The target is an Hpt domain protein from Rhodobacterales.

Target sequence: MIDWDRVRNLRDEIGADAFEEVVDLFLEEVQTEIDRLRAPREALDIEGQLHFLKGSALNLGFIAFSDLCHAGEAAAAAGQGGRVDLTEILCCFEQSKAAFLAGLTAEVMAA

Starting binder sequence: MKIDEEFKEKAIKRIEELVKKEPVGSREAEPPPRTDQLIAALIAKNAAKNGEADEDAVVERVAEVLANPFIGDKDIEKVLEIARKFFKKLIEAQ

The predicted pose of the binder on its target:
Amino acid sequence: MIDWDRVRNLRDEIGADAFEEVVDLFLEEVQTEIDRLRAPREALDIEGQLHFLKGSALNLGFIAFSDLCHAGEAAAAAGQGGRVDLTEILCCFEQSKAAFLAGLTAEVMAA
Amino acid sequence: MKIDEEFKEKAIKRIEELVKKEPVGSREAEPPPRTDQLIAALIAKNAAKNGEADEDAVVERVAEVLANPFIGDKDIEKVLEIARKFFKKLIEAQ
Repeated sequence: MIDWDRVRNLRDEIGADAFEEVVDLFLEEVQTEIDRLRAPREALDIEGQLHFLKGSALNLGFIAFSDLCHAGEAAAAAGQGGRVDLTEILCCFEQSKAAFLAGLTAEVMAA
Repeated sequence: MKIDEEFKEKAIKRIEELVKKEPVGSREAEPPPRTDQLIAALIAKNAAKNGEADEDAVVERVAEVLANPFIGDKDIEKVLEIARKFFKKLIEAQ
């Protein structure tokens, strides 16, 4: 669900002091877009929103969530955005966020 | 020099604050994700702090860190342009 090697590599690249700021911004930015997916379907840009979420999620190793966003983006690009299971995507994000926060100290911050 | 370090830190902080704020309507393709911009800015800051002078090397490192199989060339190019411009500002402030 979470690619902890990617998370650690990012922390090493930008520095431990800055890493917490990146995590905070990531969670805020992605949560904002996630909340926008709760709007009525006719108001959504499903392809564009899932493209954004797919790319953003990989920065913190949210690989399961990114895979679902990728599949939904591809379906929307093929004219089948109405078949995208947004509930599944939202649930996967919540599970991924919970797993990330639960593991963050043990996998990254304690090192 | 003390002034140069303080100036660089203030410039990075200002960019971090701007990246955290999301303007209405900014989800169009014009700006890349704010998290990507912050990561790029931090890589550029670290390169400048370590005495790097080659902006192409900084851009290449940002691409290496942000690369993934699903990012399109269009999206990563905007982030790389931001990294280059920011790195140039950091060097000019020296």

Every structure and every gain or loss in binding described here is a computed prediction, untested by experiment.

## Design 1: Valine at 39

What do the swaps R27->K and I39->V do to the starting binder? It is predicted to bind worse, so neither is kept. Binder R27 has no lasting partner, while I39, in helix 2, rests against target L10, V22 and N59. Valine is one carbon smaller and may underfill that spot, though the variant cannot be placed reliably.

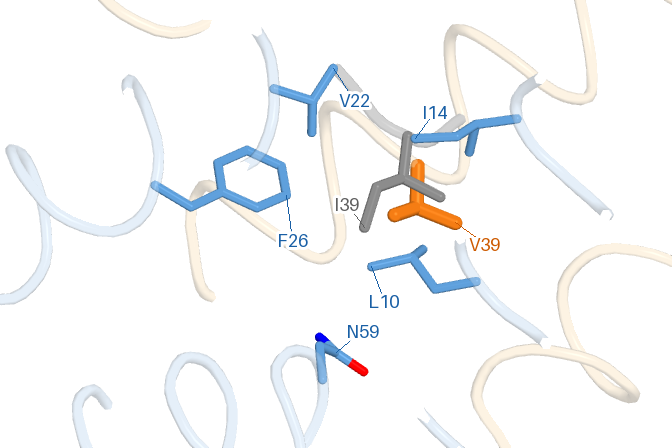
Binder I39->V, with the old side chain gray, the new one orange, and target L10, I14, V22, F26 and N59 blue. Each close-up shows one of several predicted models, with close polar atoms joined by dashes; some don't hold up in repeat predictions, and the text doesn't count them.

## Design 2: Rings in a loop

How does the binder fare with E16->N, E22->W, R27->Q and P33->Y? It comes out far behind the start in the prediction. Of these positions, only the loop residue P33 holds a steady contact, with target F52. Losing proline's rigidity could unsettle the approach to helix 2, but the new pose is too uncertain to tell.

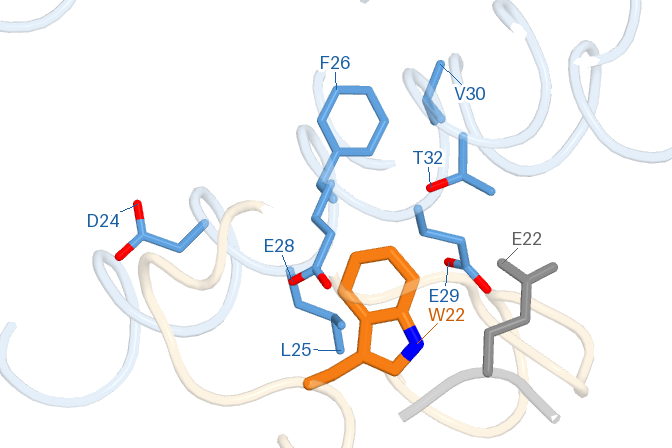
Binder E22->W, laid onto the earlier pose, with target D24, L25, F26, E28 and E29.

## Design 3: Shorter polar side chains

What about E16->D with E22->N? Predicted binding is about the same, and the start remains the best design so far. Neither binder position, in helix 1 and the following loop, engages the target before or after. Binder R27 picks up a contact with target G48, to no evident benefit.

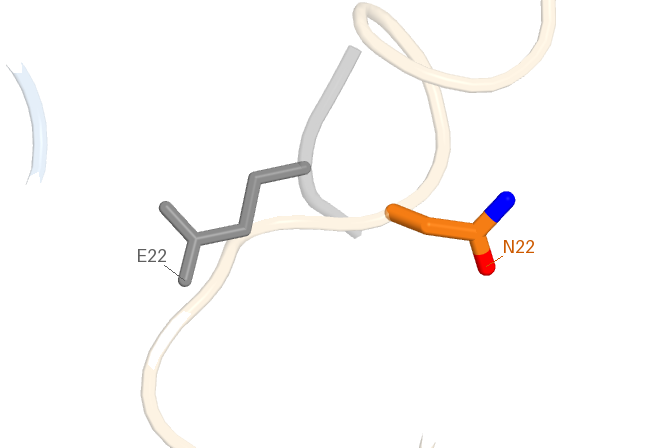
Binder E22->N, with the old binder laid onto the new pose and no target residue near enough to draw.

## Design 4: Along helices 2 and 3

Where do R34->I, L38->I, L42->W and R61->N lead? The modelled interface deteriorates sharply. In the start, binder R34, L38 and L42 line up along target L25, V22, E21, A18 and I14, and binder R61 forms a salt bridge with target E13. The swaps reshape that row and remove the bridging charge. Either could hurt, and no dependable pose emerges to distinguish them.

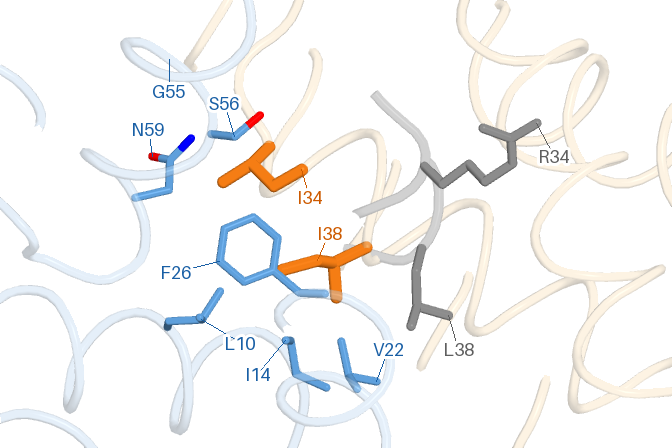
Binder L38->I and R34->I with target L10, I14, V22, F26, S56 and N59.

## Design 5: Adding histidines

How do K20->Y, R34->V, V65->H and D75->H compare with the start? This design is predicted to bind much more weakly. Originally, binder R34 leans on target L25, V65 meets target E13 and R6, and D75 grazes target H51. Valine is a poorer helix former than arginine and may disturb position 34, but the new contacts are unresolved.

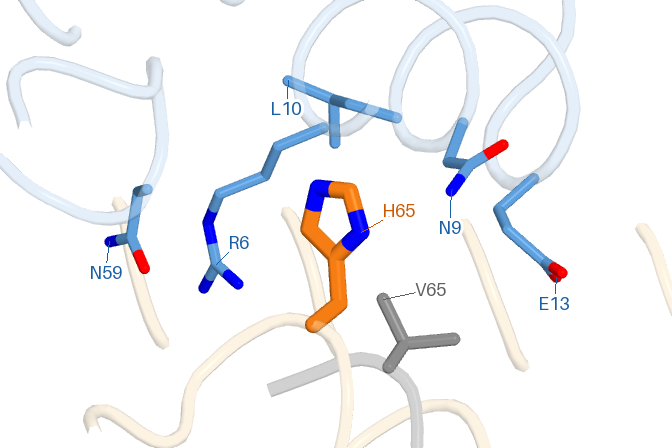
Binder V65->H with target R6, N9, L10, E13 and N59.

## Design 6: Tyrosine at 70

What follows from V19->I, R27->I, I39->V and F70->Y? The prediction puts this design behind, leaving the start in place. Binder V19 and R27 have no stable contacts to lose, whereas F70 lies against target K54, L58 and H70. With no trustworthy pose the cause stays open, although sharing I39->V with design 1 makes that swap a suspect.

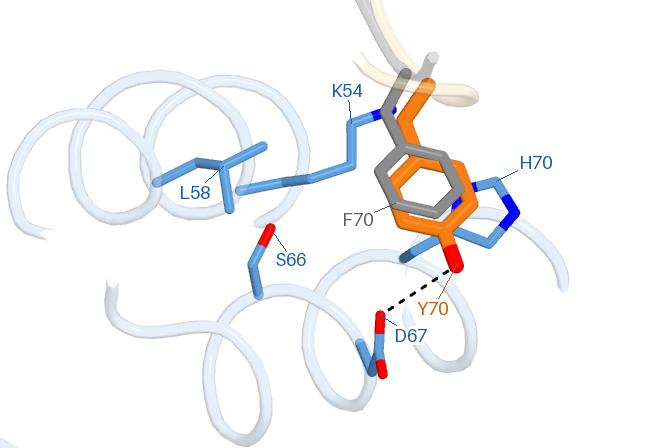
Binder F70->Y with target K54, L58, S66, D67 and H70.

## Design 7: Rearranging charges

What happens with R27->E, D36->E, L42->K and P69->A? The binder is predicted to bind better, and all four swaps carry forward into the best design so far.

Binder K42 keeps leucine's contacts with target I14 and A18 and adds a salt bridge to target E21. Lysine plausibly suits this site because it has a greasy stem and a charged tip. Binder E36 keeps a hydrogen bond to target N59 and also reaches S56, while binder A69 brushes target H51 and binder E27 stays free. The pose shifts too, taking binder V65 off target R6 and E13, so no single swap can claim the gain.

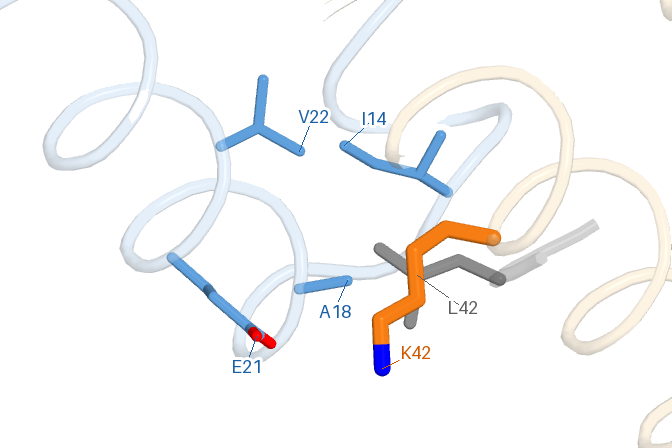
Binder L42->K with target I14, A18, E21 and V22.

## Design 8: Moving a proline

How does this new binder respond to P33->G, R34->P, N68->D and I71->A? Its modelled interface deteriorates badly, and the swaps are dropped. Beforehand, binder P33 touches target F52, and binder N68 and I71 meet target H51. The backbone of binder R34 hydrogen-bonds to target E29, and proline has no amide hydrogen to donate. That is a plausible cost, though the variant's placement is uncertain.

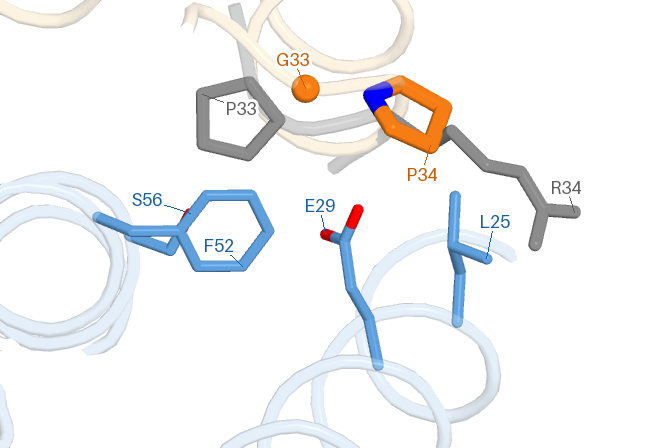
Binder R34->P and P33->G, laid onto the earlier pose, with target L25, E29, F52 and S56.

## Design 9: Lysine one turn earlier

What if the swaps are L38->K, I39->V, K42->M and V65->I? The result is predicted to bind more weakly than design 7. Binder K38 takes over the salt bridge to target E21 but gives up leucine's packing against target V22 and L25. Binder V39 trades target L10 and N59 for F26, and the backbone bonds from binder R34 and T35 to target E29 vanish. Preserving the charge pair apparently cannot make up for the rest.

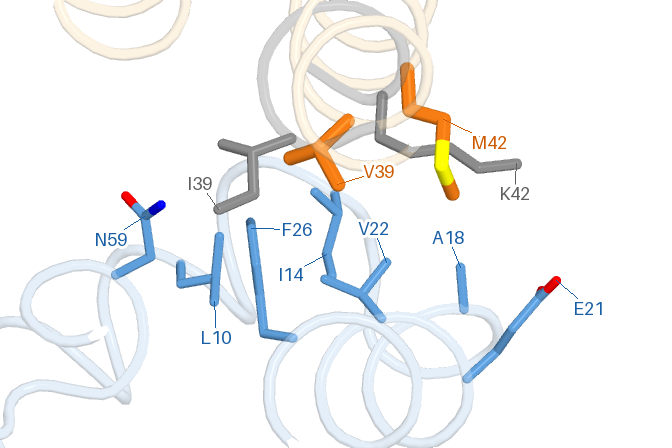
Binder I39->V and K42->M with target L10, I14, A18, E21, V22 and F26.

## Design 10: Valine at 35

Do T35->V, K42->R, N46->K and I71->A change the picture? They come out behind design 7 in the prediction. Valine resembles threonine in shape but lacks its hydroxyl, so binder position 35 loses its side-chain hydrogen bond to target E29 while gaining contact with L25. Binder A71 only skims target H51, where isoleucine sat snugly. Binder R42 preserves lysine's contacts, making those losses the likelier causes.

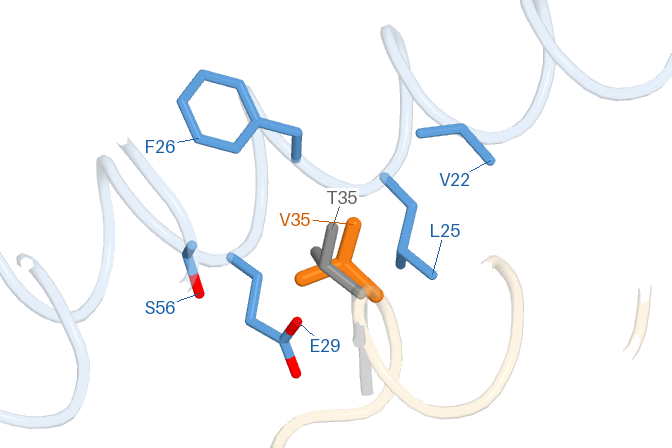
Binder T35->V with target V22, L25, F26, E29 and S56.

## Design 11: Leucine at 69

What comes of P33->Y, R34->H, I43->K and A69->L? This design is predicted to bind far worse than design 7. There, binder P33, R34 and I43 touch target F52, L25 and E13, respectively. Lysine might in principle pair with that glutamate, but no reliable pose shows it doing so. The new rings at 33 and 34 may fit poorly.

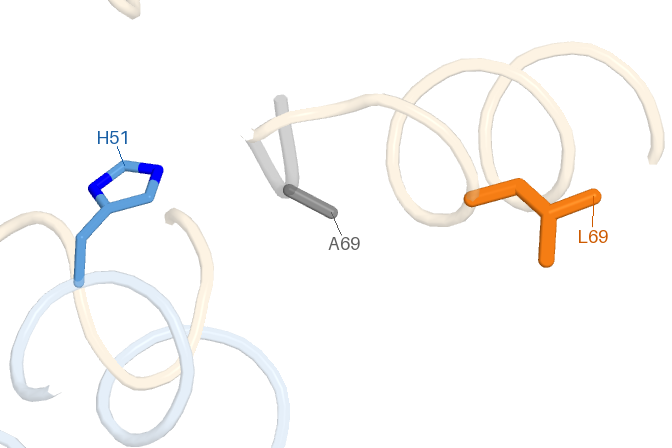
Binder A69->L, laid onto the earlier pose, with target H51.

## Design 12: Revisiting 27 and 36

What happens when E27->R and E36->D restore two starting residues? The binder is predicted to bind much more tightly than design 7 and becomes the best design so far, with K42 and A69 retained.

Binder R27 now lies against target E47, and its neighbour S26 hydrogen-bonds to the same glutamate. A positive side chain probably lets this loop approach an acid that a negative one would repel. The shorter binder D36 gives up hydrogen bonding to target S56 but still touches it and bonds to N59, which binder V65 now also engages. The two swaps arrive together, so their shares are unknown.

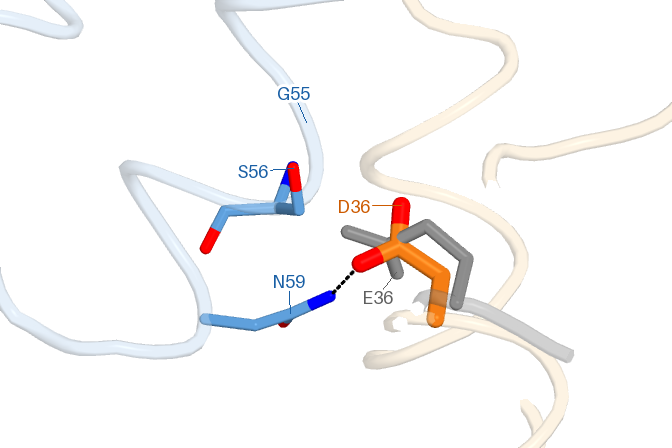
Binder E36->D with target G55, S56 and N59.

## Design 13: Arginine at 36

How do R34->W, D36->R, L38->H and D73->N play out? They fall far behind design 12 in the prediction. In that design, binder D36 and D73 hydrogen-bond to target N59 and H51, respectively, and binder L38 covers target E21, V22 and L25. Arginine may be too long for 36 and histidine too polar for 38, but the modelled complex is too doubtful to confirm either.

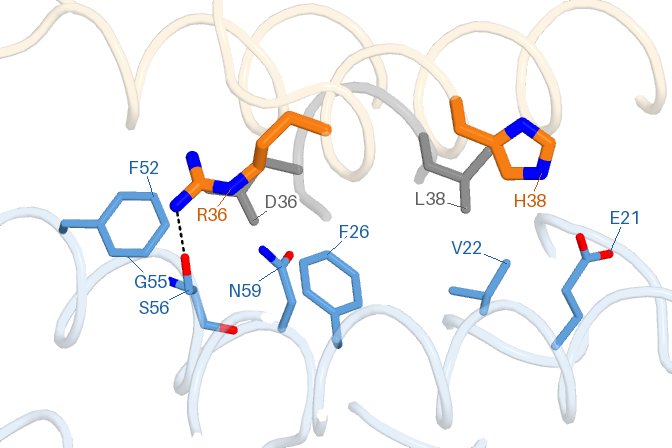
Binder D36->R and L38->H with target E21, V22, F26, F52, S56 and N59.

## Design 14: Revisiting 36 and 42

What is the effect of D36->E with K42->L? The modelled interface deteriorates, so design 12 stays. Binder L42 still touches target I14 and A18 but cannot form the salt bridge to E21. Binder E36 regains hydrogen bonding to target S56, yet brings its negative charge close to target E29. Binder S26 and R27 also let go of target E47. Either swap could be responsible.

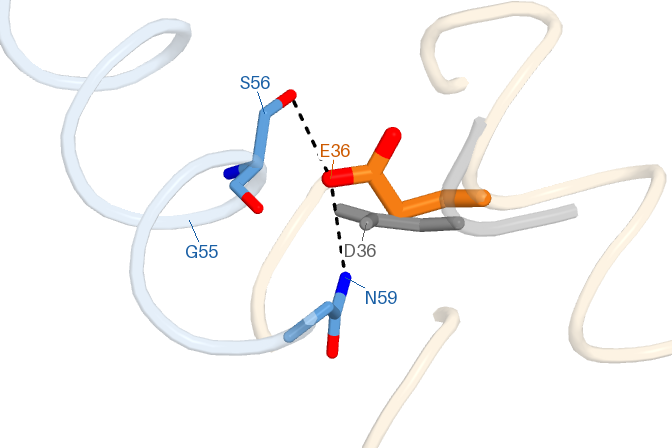
Binder D36->E with target G55, S56 and N59.

## Design 15: Serine and glutamine

Where do R27->S and F70->Q leave the binder? It is predicted to bind much more weakly than design 12. Neither new side chain finds a lasting partner, the pose moves, and binder positions 26 and 27 lose target E47. Binder F70 had only a glancing contact with target H51, which points toward the missing arginine, although the ring might also support the binder's own fold.

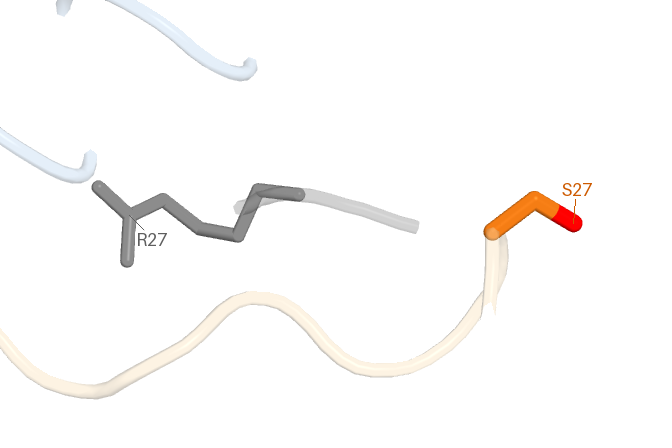
Binder R27->S, with the old binder laid onto the new pose and no target residue within drawing range.

## Design 16: An aromatic face

What do R27->H, I39->F, R61->Y and V65->Y bring? The design ends up far behind design 12 in the prediction. Binder F39 reaches target I14 and L60 as well as L10 and V22, and binder Y65 spreads over target R6, L10 and N59. However, binder L38 loses its packing, the salt bridge to target E13 disappears, and binder position 27 leaves target E47 for H51. The rings seem to gain contacts at the expense of more useful ones.

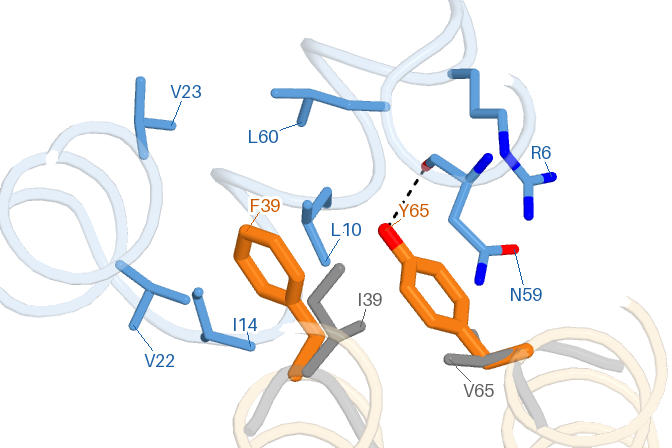
Binder I39->F and V65->Y with target R6, L10, I14, V22, N59 and L60.

## Design 17: A greasier helix 2

And R34->M, T35->I, I43->F and A69->E? The modelled interface deteriorates greatly relative to design 12. Binder I35 adds contact with target V22 and L25 but loses the side-chain hydrogen bond to E29, echoing design 10. Binder M34 leaves target L25, binder F43 leaves target I14, and the loop releases target E47. Extra hydrophobicity appears to be a poor substitute for these interactions.

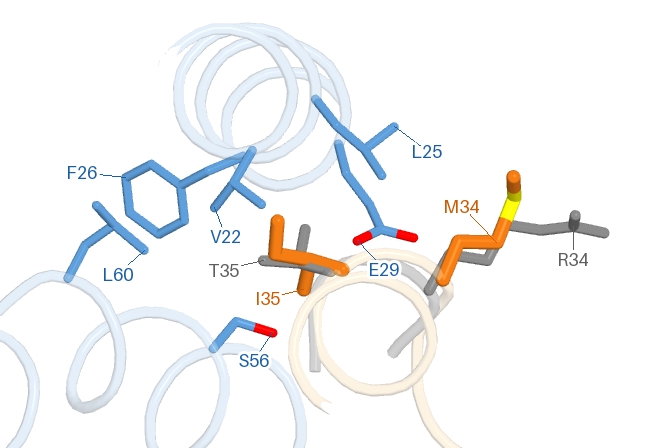
Binder T35->I and R34->M with target V22, L25, F26, E29, S56 and L60.

## Design 18: Isoleucines at 36 and 38

How does the binder take P33->Y, D36->I, L38->I and F70->S? It is predicted to bind far worse than design 12, and the swaps are discarded. An isoleucine side chain cannot replace the hydrogen bond from binder D36 to target N59, and tyrosine may not fit against target F52 as proline does. Both ideas are tentative, since the variant has no well-defined placement.

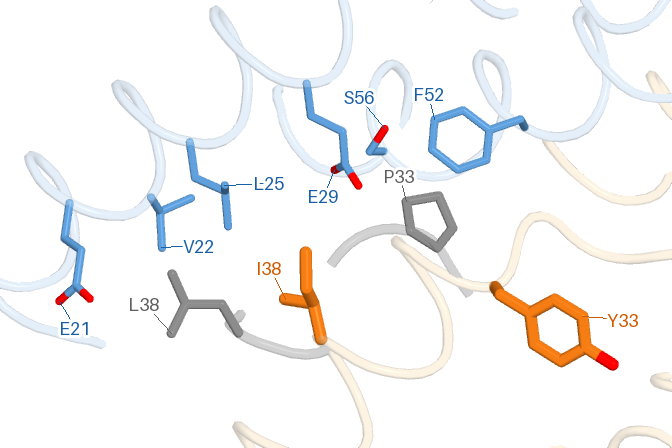
Binder L38->I and P33->Y, laid onto the earlier pose, with target E21, V22, L25, E29, F52 and S56.

## What the target wants

Design 12 is the best overall. It differs from the start only by L42->K and P69->A, yet is predicted to bind far better. Neither swap is tested alone.

Final binder sequence: MKIDEEFKEKAIKRIEELVKKEPVGSREAEPPPRTDQLIAAKIAKNAAKNGEADEDAVVERVAEVLANAFIGDKDIEKVLEIARKFFKKLIEAQ

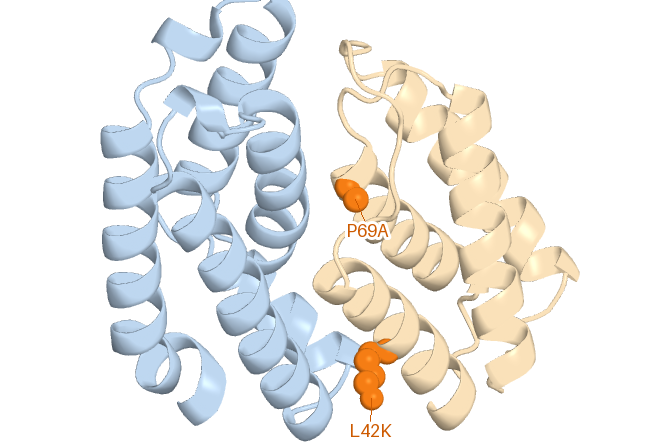
The final complex, with the target pale blue, the binder pale orange, and the side chains from L42->K and P69->A as orange spheres.

The predictions favor an interface built around binder helix 2. Medium-sized aliphatic side chains, L38, I39 and I43, cover the patch formed by target L10, I14, V22 and L25. At the head of the helix, binder P33 meets target F52, while the backbone at 34 and 35 and the hydroxyl of T35 bond to target E29. A short acid at binder position 36 reaches target N59.

Around that core, they favor long, positive side chains facing the target's glutamates: binder K42 at target E21, binder R61 at target E13, and binder R27, helped by S26, at target E47. Helix 3 and the following loop add hydrogen bonds, from binder V65 and N68 to target N59 and from binder A69, I71 and D73 to target H51. Several use the backbone, which may be why alanine suits position 69.

The predictions argue against crowding this face with aromatic rings, shrinking I39, making 38 polar, making 35 or 36 purely hydrophobic, and removing the positive charges at the rim. Each of those cautions rests on swaps made in combination, so each is a lead to test individually.